# Refining a nanobody against an archaeal TIGR00295 protein

The target is an archaeal protein of the TIGR00295 family, and the sequence used may represent a single domain of it.

Target sequence: MKLKTHLQKLLTQHNCSKSVIRHSAAVADRALEIAKNFSVPIDATLVFTGAMLHDIGRGETHGLEHFISSARIVRKEGFSEDVARIVERHIGAGITAEEAGALGLPPQDYIAETPEEIVVSYADNLTSGTKRLTFDEARTRFVKRLGSSHPALSRLDAQHRQIHGWSKKS

Starting nanobody (VHH): QVQLVESGGGLVRPGGSLRLSCAASGSSISTYIMGWYRQAPGKQRELVARILKGDRKSYADSVKGRFTISRDNAKNAVYLQMNSLKPEDTAVYYCNALPVKGTGPFYWGQGTQVTVSS

Structure prediction before any mutation:
């Protein structure tokens, strides 16, 4: 069984809708395309797996806490901690321990750190359903949702700079 | 601004051990994600291990349980302890410094050869 087919079957087994499965595939494709242009070697299988599974928790909840559900599910299914970290840190441009506590979530940092974690989070932010957004479009959506002074905007901008800094120059 | 020099490579029999060192100069390694990569003849360079802030470590599946990355910020050095070596581990091993913030450059060492052969 090919890896993609296996992961899509797993998403179905965890009650993910067809739209969640299609979104996850779109994010995985975009994350690999972006990472292919990196000047530093990355773990492409890790990127693909993390991206395909990032929303697996949406089979349980569509709320913000789905990333916590995603991490629990991938750990229970026997995936590596590297995969669990990607799915746990994919939401928006990350959530600090203080922000998590204020939201009633376990008070720890949920911020992407490695190239693999950041590229999955970044690709997800730039994908609406299966539609690819420009960075400016994605940023506009963050402003509408969170307000123009929300700290997550600075983190989103930092992800954008990191991705460009890791990318080969034309 | 950062120079990286690898050492500790050599010829070893299958099942043996080697310890690689990466000495850094020019800037503190504490502000970088430090990593070991390897390139076998005719293959692309691949990730072996990384060490992040707080000494969080990650490993390629092919080396988990056999290799250990560590760092000593006071000596500005990173190490790779390689145990249970296999012929498949034969490669040039490179140290890399990846900036944690911003768009600063990547830094690569010149590499050290590891050969695992009977």
């Amino acid at each position: 069984m090919k890896l993609k087919t296996h992961l899509q079957k797993l998403l179905t087994q965890h009650n993910c809708s067809k739209s969640v499965i299609r979104h996850s595939a779109a994010v995985a494709d975009r994350a690999l395309e972006i990472a292919k242009n990196f000047s530093v070697p990355i773990d492409a299988t890790l990127v693909f797996t993390g991206a395909m599974l990032h929303d697996i928790g949406r089979g349980e909840t569509h709320g913000l806490e789905h990333f916590i559900s995603s991490a629990r599910i991938v750990r229970k299914e026997g995936f590596s901690e590297d995969v669990a970290r990607i799915v746990e840190r994919h939401i928006g441009a990350g959530i600090t321990a203080e922000e998590a506590g204020a939201l009633g979530l376990p008070p720890q940092d949920y911020i992407a750190e490695t190239p693999e974690e950041i590229v999955v989070s970044y690709a997800d932010n730039l994908t609406s359903g299966t539609k690819r957004l420009t960075f400016d479009e994605a940023r506009t959506r963050f402003v509408k949702r969170l307000g123009s002074s929300h700290p997550a905007l600075s983190r989103l901008d930092a992800q954008h700079r990191q991705i460009h800094g890791w990318s080969k120059k034309s | 601004q950062v120079q990286l020099v690898e050492s500790g490579g050599g010829l070893v029999r299958p099942g043996g051990s080697l310890r690689l060192s990466c000495a850094a100069s020019g800037s503190s390694i504490s502000t970088y994600i430090m990593g070991w990569y390897r390139q076998a003849p005719g293959k692309q360079r691949e990730l072996v291990a990384r060490i992040l802030k707080g000494d969080r470590k990650s490993y390629a599946d092919s080396v988990k349980g056999r290799f250990t990355i560590s760092r000593d910020n006071a000596k500005n050095a990173v190490y790779l302890q390689m145990n249970s070596l296999k012929p498949e581990d034969t490669a040039v091993y490179y140290c890399n410094a990846l900036p944690v913030k911003g768009t600063g450059p990547f830094y690569w060492g010149q590499g050290t050869q590891v050969t695992v052969s009977s």

The site spans loop residues V40 to D43, E113 and T114, and helical residues E81, D82, R85, P115, E116, R161, Q162, G165 and W166 of the target. Numbering runs sequentially along each chain and follows no antibody scheme. All structures and outcomes here are computed, and none has been confirmed by experiment.

At the start, the nanobody's framework residues Y37, R45 and W108 surround target P41. Its CDR2 loop reaches target R85 and the stretch from E113 to E116, while CDR3 meets target V40, P115, R161 and W166. Each trial is compared with the working design, the best one so far.

## Trial 1: S30T + K57T

What does threonine do at these CDR1 and CDR2 positions?

Result: The pair is predicted to be beneficial and enters the working design. Neither position holds a steady contact with the target before or after, so the contacts do not explain the gain.

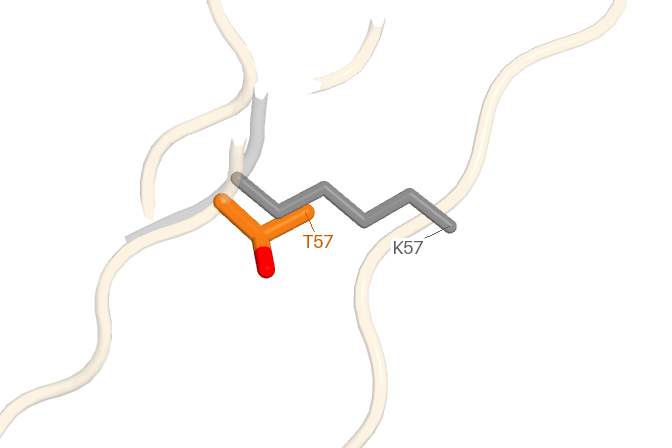
K57T, with no target residue near enough to draw; close-ups show old side chains in gray, new ones in orange and target residues in blue. Dashes in these pictures mark polar contacts in a single prediction; the text goes by what most predictions agree on, which may be fewer bonds.

## Trial 2: R50N + K53W + L98N

What follows from replacing two basic CDR2 residues and a CDR3 leucine?

Result: The modelled interface deteriorates sharply, and no reliable binding pose emerges. In the working design, R50 forms a salt bridge with target E116, hydrogen bonds to the P41 backbone and lies against P115. L98 rests on target P115 and W166, while K53 only grazes E113. Asparagine offers neither arginine's charge and reach nor leucine's nonpolar surface, so several causes are possible.

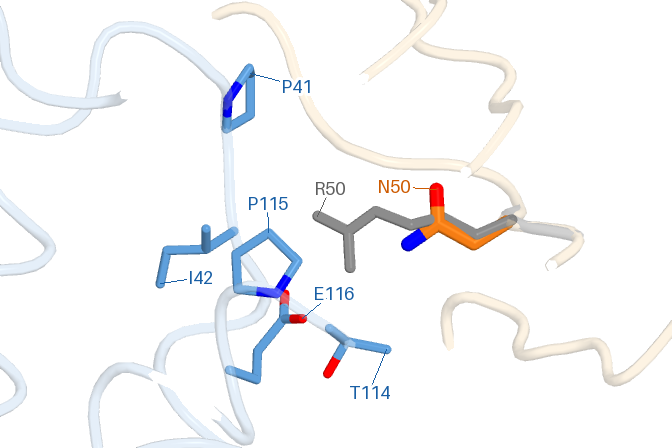
R50N overlaid on the earlier pose, with target P41, I42, T114, P115 and E116.

## Trial 3: R50D + N96S + F106V

Can an acid in CDR2 accompany two smaller CDR3 side chains?

Result: This combination is predicted to be strongly deleterious, leaving no dependable pose. Aspartate would put a negative charge where R50 pairs with target E116, a plausible source of trouble. However, F106, which covers target S39, V40 and W166, also changes, as does N96 at the edge of target V40.

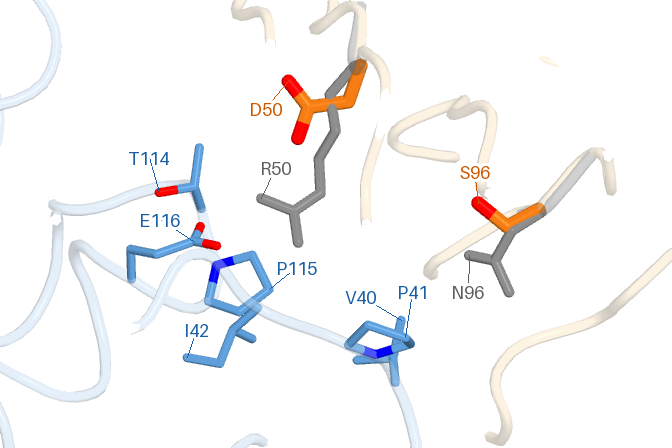
R50D and N96S overlaid on the earlier pose, with target V40 to I42 and T114 to E116.

## Trial 4: N96M + L98T

What if CDR3 becomes less polar at one position and more polar at another?

Result: The modelled interface deteriorates greatly, and the nanobody cannot be placed with confidence. Threonine may be too short and polar to replace L98 against target P115 and W166. Methionine could also crowd the space where N96 skims target V40.

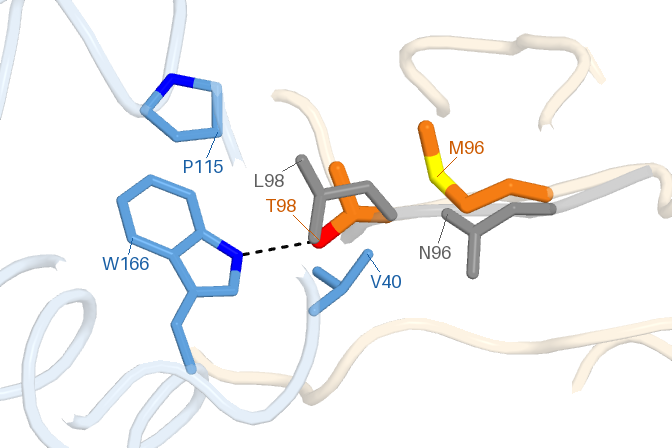
L98T and N96M beside target V40, P115 and W166.

## Trial 5: S58N + T103D

How do an amide in CDR2 and an acid in CDR3 fare?

Result: Together they are predicted to be highly deleterious. T103 lies against target R161, but D103 makes only a glancing contact and no salt bridge, despite the opposite charges. N58 brushes target T114 and E116 as well as D82, which S58 already grazes. These small changes hardly account for so large a loss.

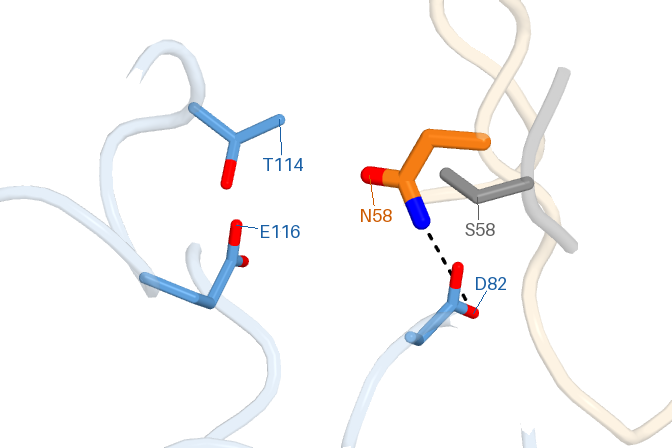
S58N beside target D82, T114 and E116.

## Trial 6: R56K + L98Y + F106Y

What happens with a lysine in CDR2 and two tyrosines in CDR3?

Result: A large deterioration of the modelled interface follows, with no trustworthy pose. Lysine keeps the positive charge that R56 holds near target R85 and R89. The tyrosines bring hydroxyl groups to positions facing the largely nonpolar target V40, P115 and W166, and Y98 adds bulk. A poor fit there is plausible, but no substitution is isolated.

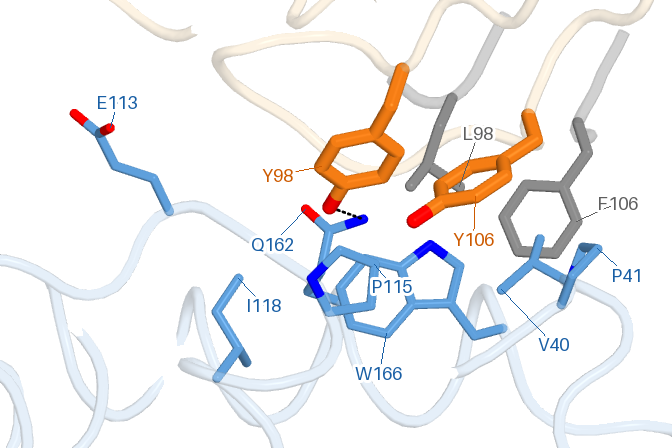
L98Y and F106Y with nearby target residues including V40, P115 and W166.

## Trial 7: L52T

Can threonine stand in for this CDR2 leucine?

Result: The substitution is predicted to be deleterious. L52 sits against target T114, whereas T52 only skims E113 and T114. The shorter side chain probably lacks the reach to maintain that packing.

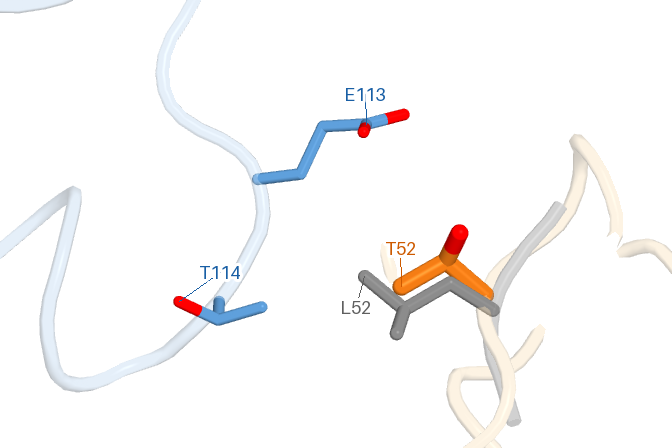
L52T beside target E113 and T114.

## Trial 8: L52I + N96Y + L98Y

How does a leucine isomer in CDR2 combine with two CDR3 tyrosines?

Result: The modelled interface deteriorates severely. I52 scarcely reaches target T114, and Y96 finds no steady partner. Y98 still lies on target P115 and W166, but the nanobody shifts.

Its L47 gains packing on target P41, and R56 gains contact with target E81 and a salt bridge to D82. Meanwhile, Y37 leaves target V40, R45 leaves P41, and R50 loses its hydrogen bond to the P41 backbone. The new contacts apparently do not compensate.

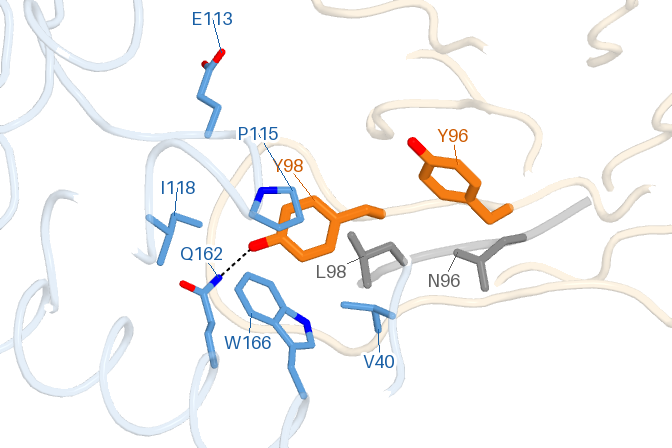
L98Y and N96Y with nearby target residues including V40, P115 and W166.

## Trial 9: V100P

What does another proline do in CDR3?

Result: The modelled interface deteriorates. The V100 backbone hydrogen bonds to target Q162, while P100 makes no steady contact, and the nanobody's F106 also leaves target S39. Proline lacks a backbone NH and restricts loop shape, either of which could contribute in this design.

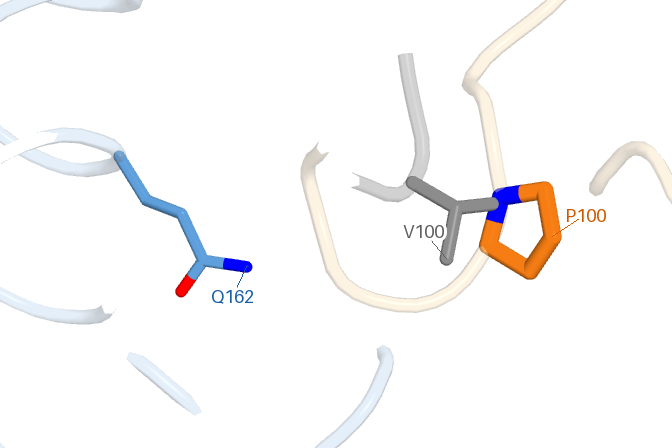
V100P beside target Q162.

## Trial 10: F106S

What if a large CDR3 ring becomes a small polar side chain?

Result: F106S is predicted to be beneficial and joins the working design. Packing on target S39, V40 and W166 gives way to a hydrogen bond with S39. Elsewhere, the nanobody's R56 gains a salt bridge to target E117 and no longer sits close to the like-charged R89, while its K64 pairs with target D82. Removing the ring may let the whole nanobody settle more favorably.

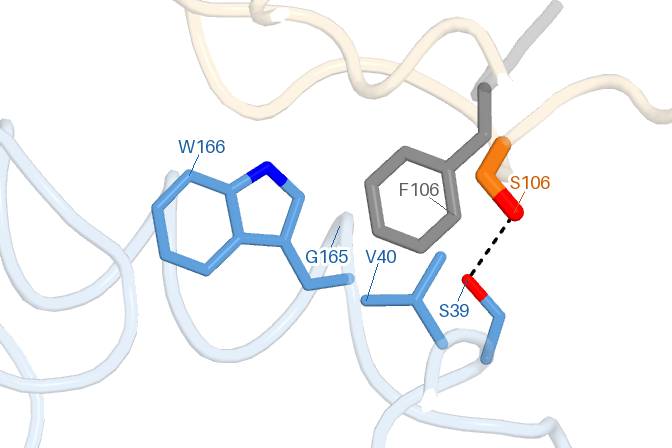
F106S beside target S39, V40, G165 and W166.

## Trial 11: N96Q + P99V + P105A

How does CDR3 respond to a longer amide and the replacement of both prolines?

Result: The set is predicted to be very deleterious. The P99 backbone hydrogen bond to target W166 disappears, although the nanobody's G104 gains one. A105 loses a light touch on target G165, and Q96 still just grazes V40. The nanobody also loses the contacts of L98 with target V40, S106 with S39 and K64 with D82. The prolines may help shape the loop, though their role is not isolated.

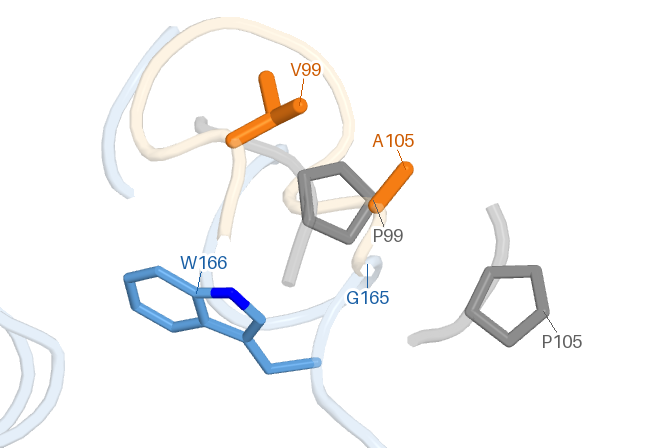
P99V and P105A beside target G165 and W166.

## Trial 12: S106D

Can aspartate take the place of this CDR3 serine?

Result: The modelled interface deteriorates markedly. D106 retains the hydrogen bond to target S39, so that bond alone cannot explain serine's advantage. The nanobody's K64 loses its salt bridge to target D82, and R56 again approaches target R89. A charge near the nonpolar target V40 may be costly.

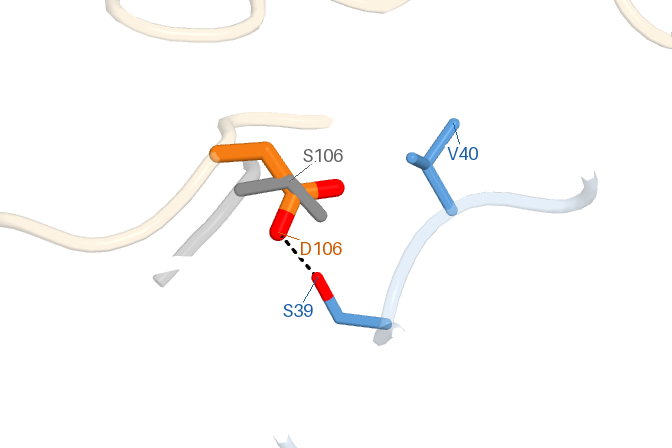
S106D beside target S39 and V40.

## Trial 13: R50N + G102E

What comes of removing a CDR2 charge and adding one to CDR3?

Result: A strongly deleterious effect is predicted, with no convincing pose. G102 lies at the fringe of target R161 and Q162, where glutamate might find a charge partner but would also restrict the loop. Any benefit is hidden in a variant that lacks the arginine linking to target P41, P115 and E116.

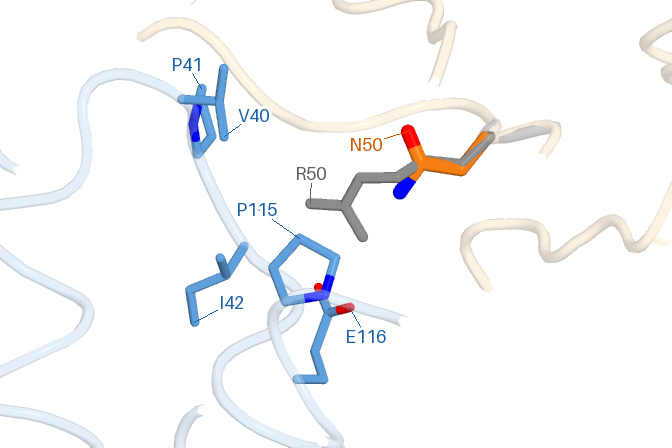
R50N overlaid on the earlier pose, with target V40 to I42, P115 and E116.

## Trial 14: R56Y + V100P + P105E

How does a CDR2 tyrosine fare alongside a relocated CDR3 proline?

Result: The modelled interface improves, and all three substitutions are carried forward. R56 forms salt bridges with target E113 and E117 but lies against the positive R85. Y56 instead packs against target E81 and R85 and hydrogen bonds to D82, including its backbone. A neutral ring with a hydroxyl plausibly suits this patch of mixed charge.

P100 gives up the backbone hydrogen bond to target Q162, and E105 has no steady contact. The nanobody also loses the contacts of K64 with target D82, S106 with S39 and W108 with V40. Since V100P alone is unfavorable in trial 9, R56Y is a likely contributor, but this trial cannot assign the credit.

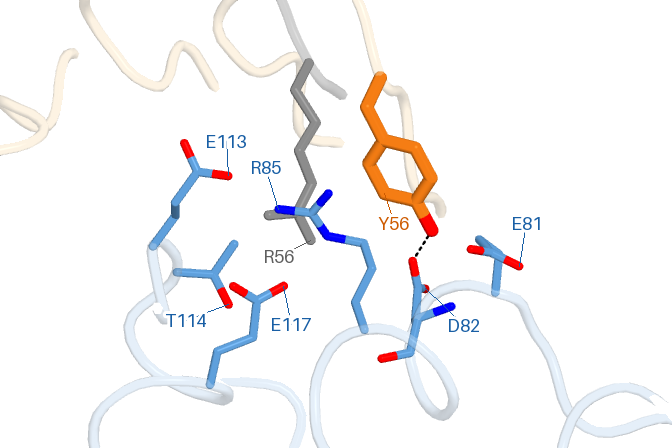
R56Y beside target E81, D82, R85, E113, T114 and E117.

## Trial 15: Y56L + S58A + T103G

What is the effect of removing three hydroxyl groups across CDR2 and CDR3?

Result: The modelled interface deteriorates steeply. L56 merely brushes target E113, losing tyrosine's packing on E81 and R85 and its hydrogen bonding to D82. A58 loses a faint contact with target D82, and G103 grazes only R161, no longer Q162 or G165. Position 56 gives up the most, making it the likeliest cause.

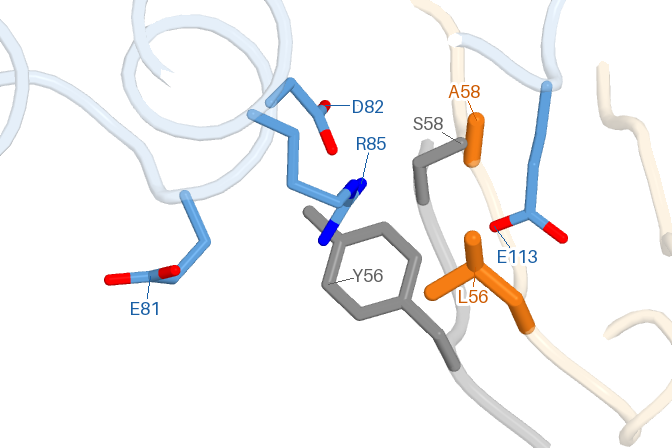
Y56L and S58A beside target E81, D82, R85 and E113.

## Trial 16: I33L + Y56R + S58P

What if arginine returns to CDR2, with a proline nearby and a leucine in CDR1?

Result: The combination is predicted to be deleterious. L33 packs against target T114, which I33 only skims, and P58 trades serine's light touch on target D82 for packing on L46. R56, however, finds no steady partner. The added packing seems insufficient to offset the loss of tyrosine's contacts.

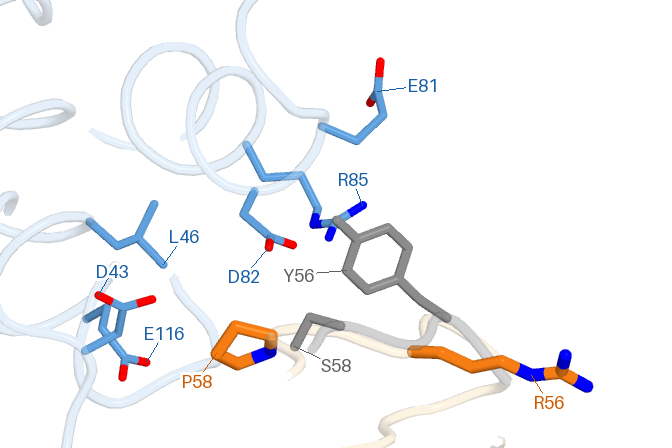
Y56R and S58P beside target D43, L46, E81, D82, R85 and E116.

## Trial 17: L98F

How does a larger nonpolar side chain fare at this CDR3 position?

Result: L98F is predicted to be strongly deleterious. Phenylalanine keeps leucine's packing on target P115 and W166 and adds V40, but the nanobody's R50 loses its hydrogen bond to the target P41 backbone. The ring may be too bulky to let neighboring contacts sit properly.

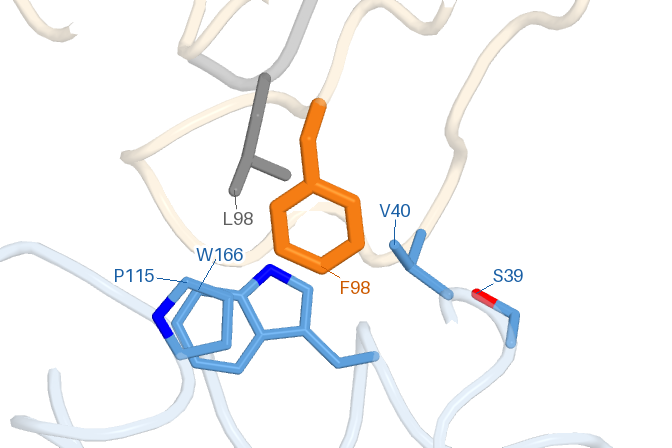
L98F beside target S39, V40, P115 and W166.

## Trial 18: R50N

What does this CDR2 substitution do on its own?

Result: The modelled interface deteriorates drastically, and no credible pose remains. Short, neutral asparagine presumably cannot bridge target E116 and the P41 backbone while lying on P115. Losing R50 could therefore also suffice to explain trials 2, 3 and 13.

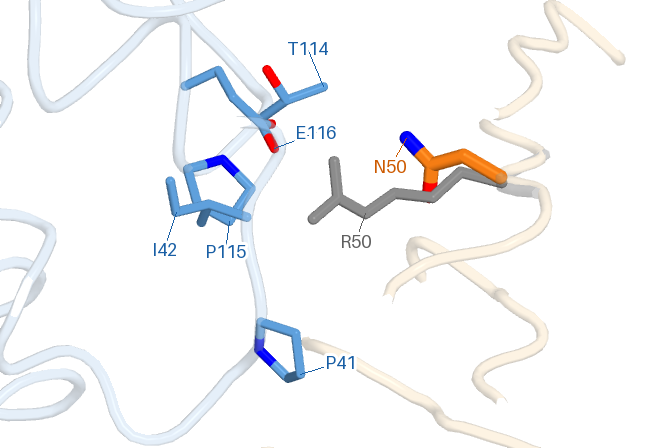
R50N overlaid on the earlier pose, with target P41, I42 and T114 to E116.

## The final design

The best design comes from trial 14 and carries S30T + R56Y + K57T + V100P + P105E + F106S. Its modelled interface is confidently placed and greatly improved over the start.

Final sequence: QVQLVESGGGLVRPGGSLRLSCAASGSSITTYIMGWYRQAPGKQRELVARILKGDYTSYADSVKGRFTISRDNAKNAVYLQMNSLKPEDTAVYYCNALPPKGTGESYWGQGTQVTVSS

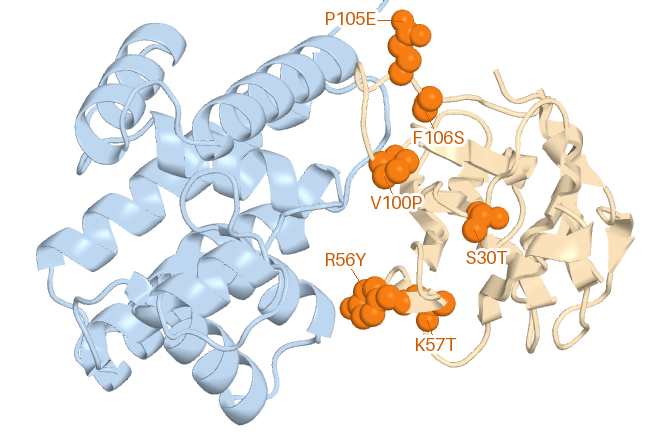
The final complex, with the target in pale blue, the nanobody in pale orange and side chains that differ from the start as orange spheres.

## What this target wants from a binder

The predictions favor a long, positive side chain at nanobody position 50, where arginine links target E116, P115 and the P41 backbone. They favor leucine at 98 against target P115 and W166, and at 52 against target T114. The framework's Y37, R45 and W108 enclose target P41, and the G104 backbone bonds to target W166, though these positions are never varied.

Tyrosine appears to suit position 56, facing target E81, D82 and R85, although it is only tested alongside other substitutions. At 106, small, neutral serine is preferred to phenylalanine or aspartate.

The predictions argue against removing R50, shortening L52, enlarging L98 or placing an acid at 106. Variants with a small polar residue at 98 also fare poorly, always in combination. Extra packing is not favored when it comes at the expense of the contacts around target P41.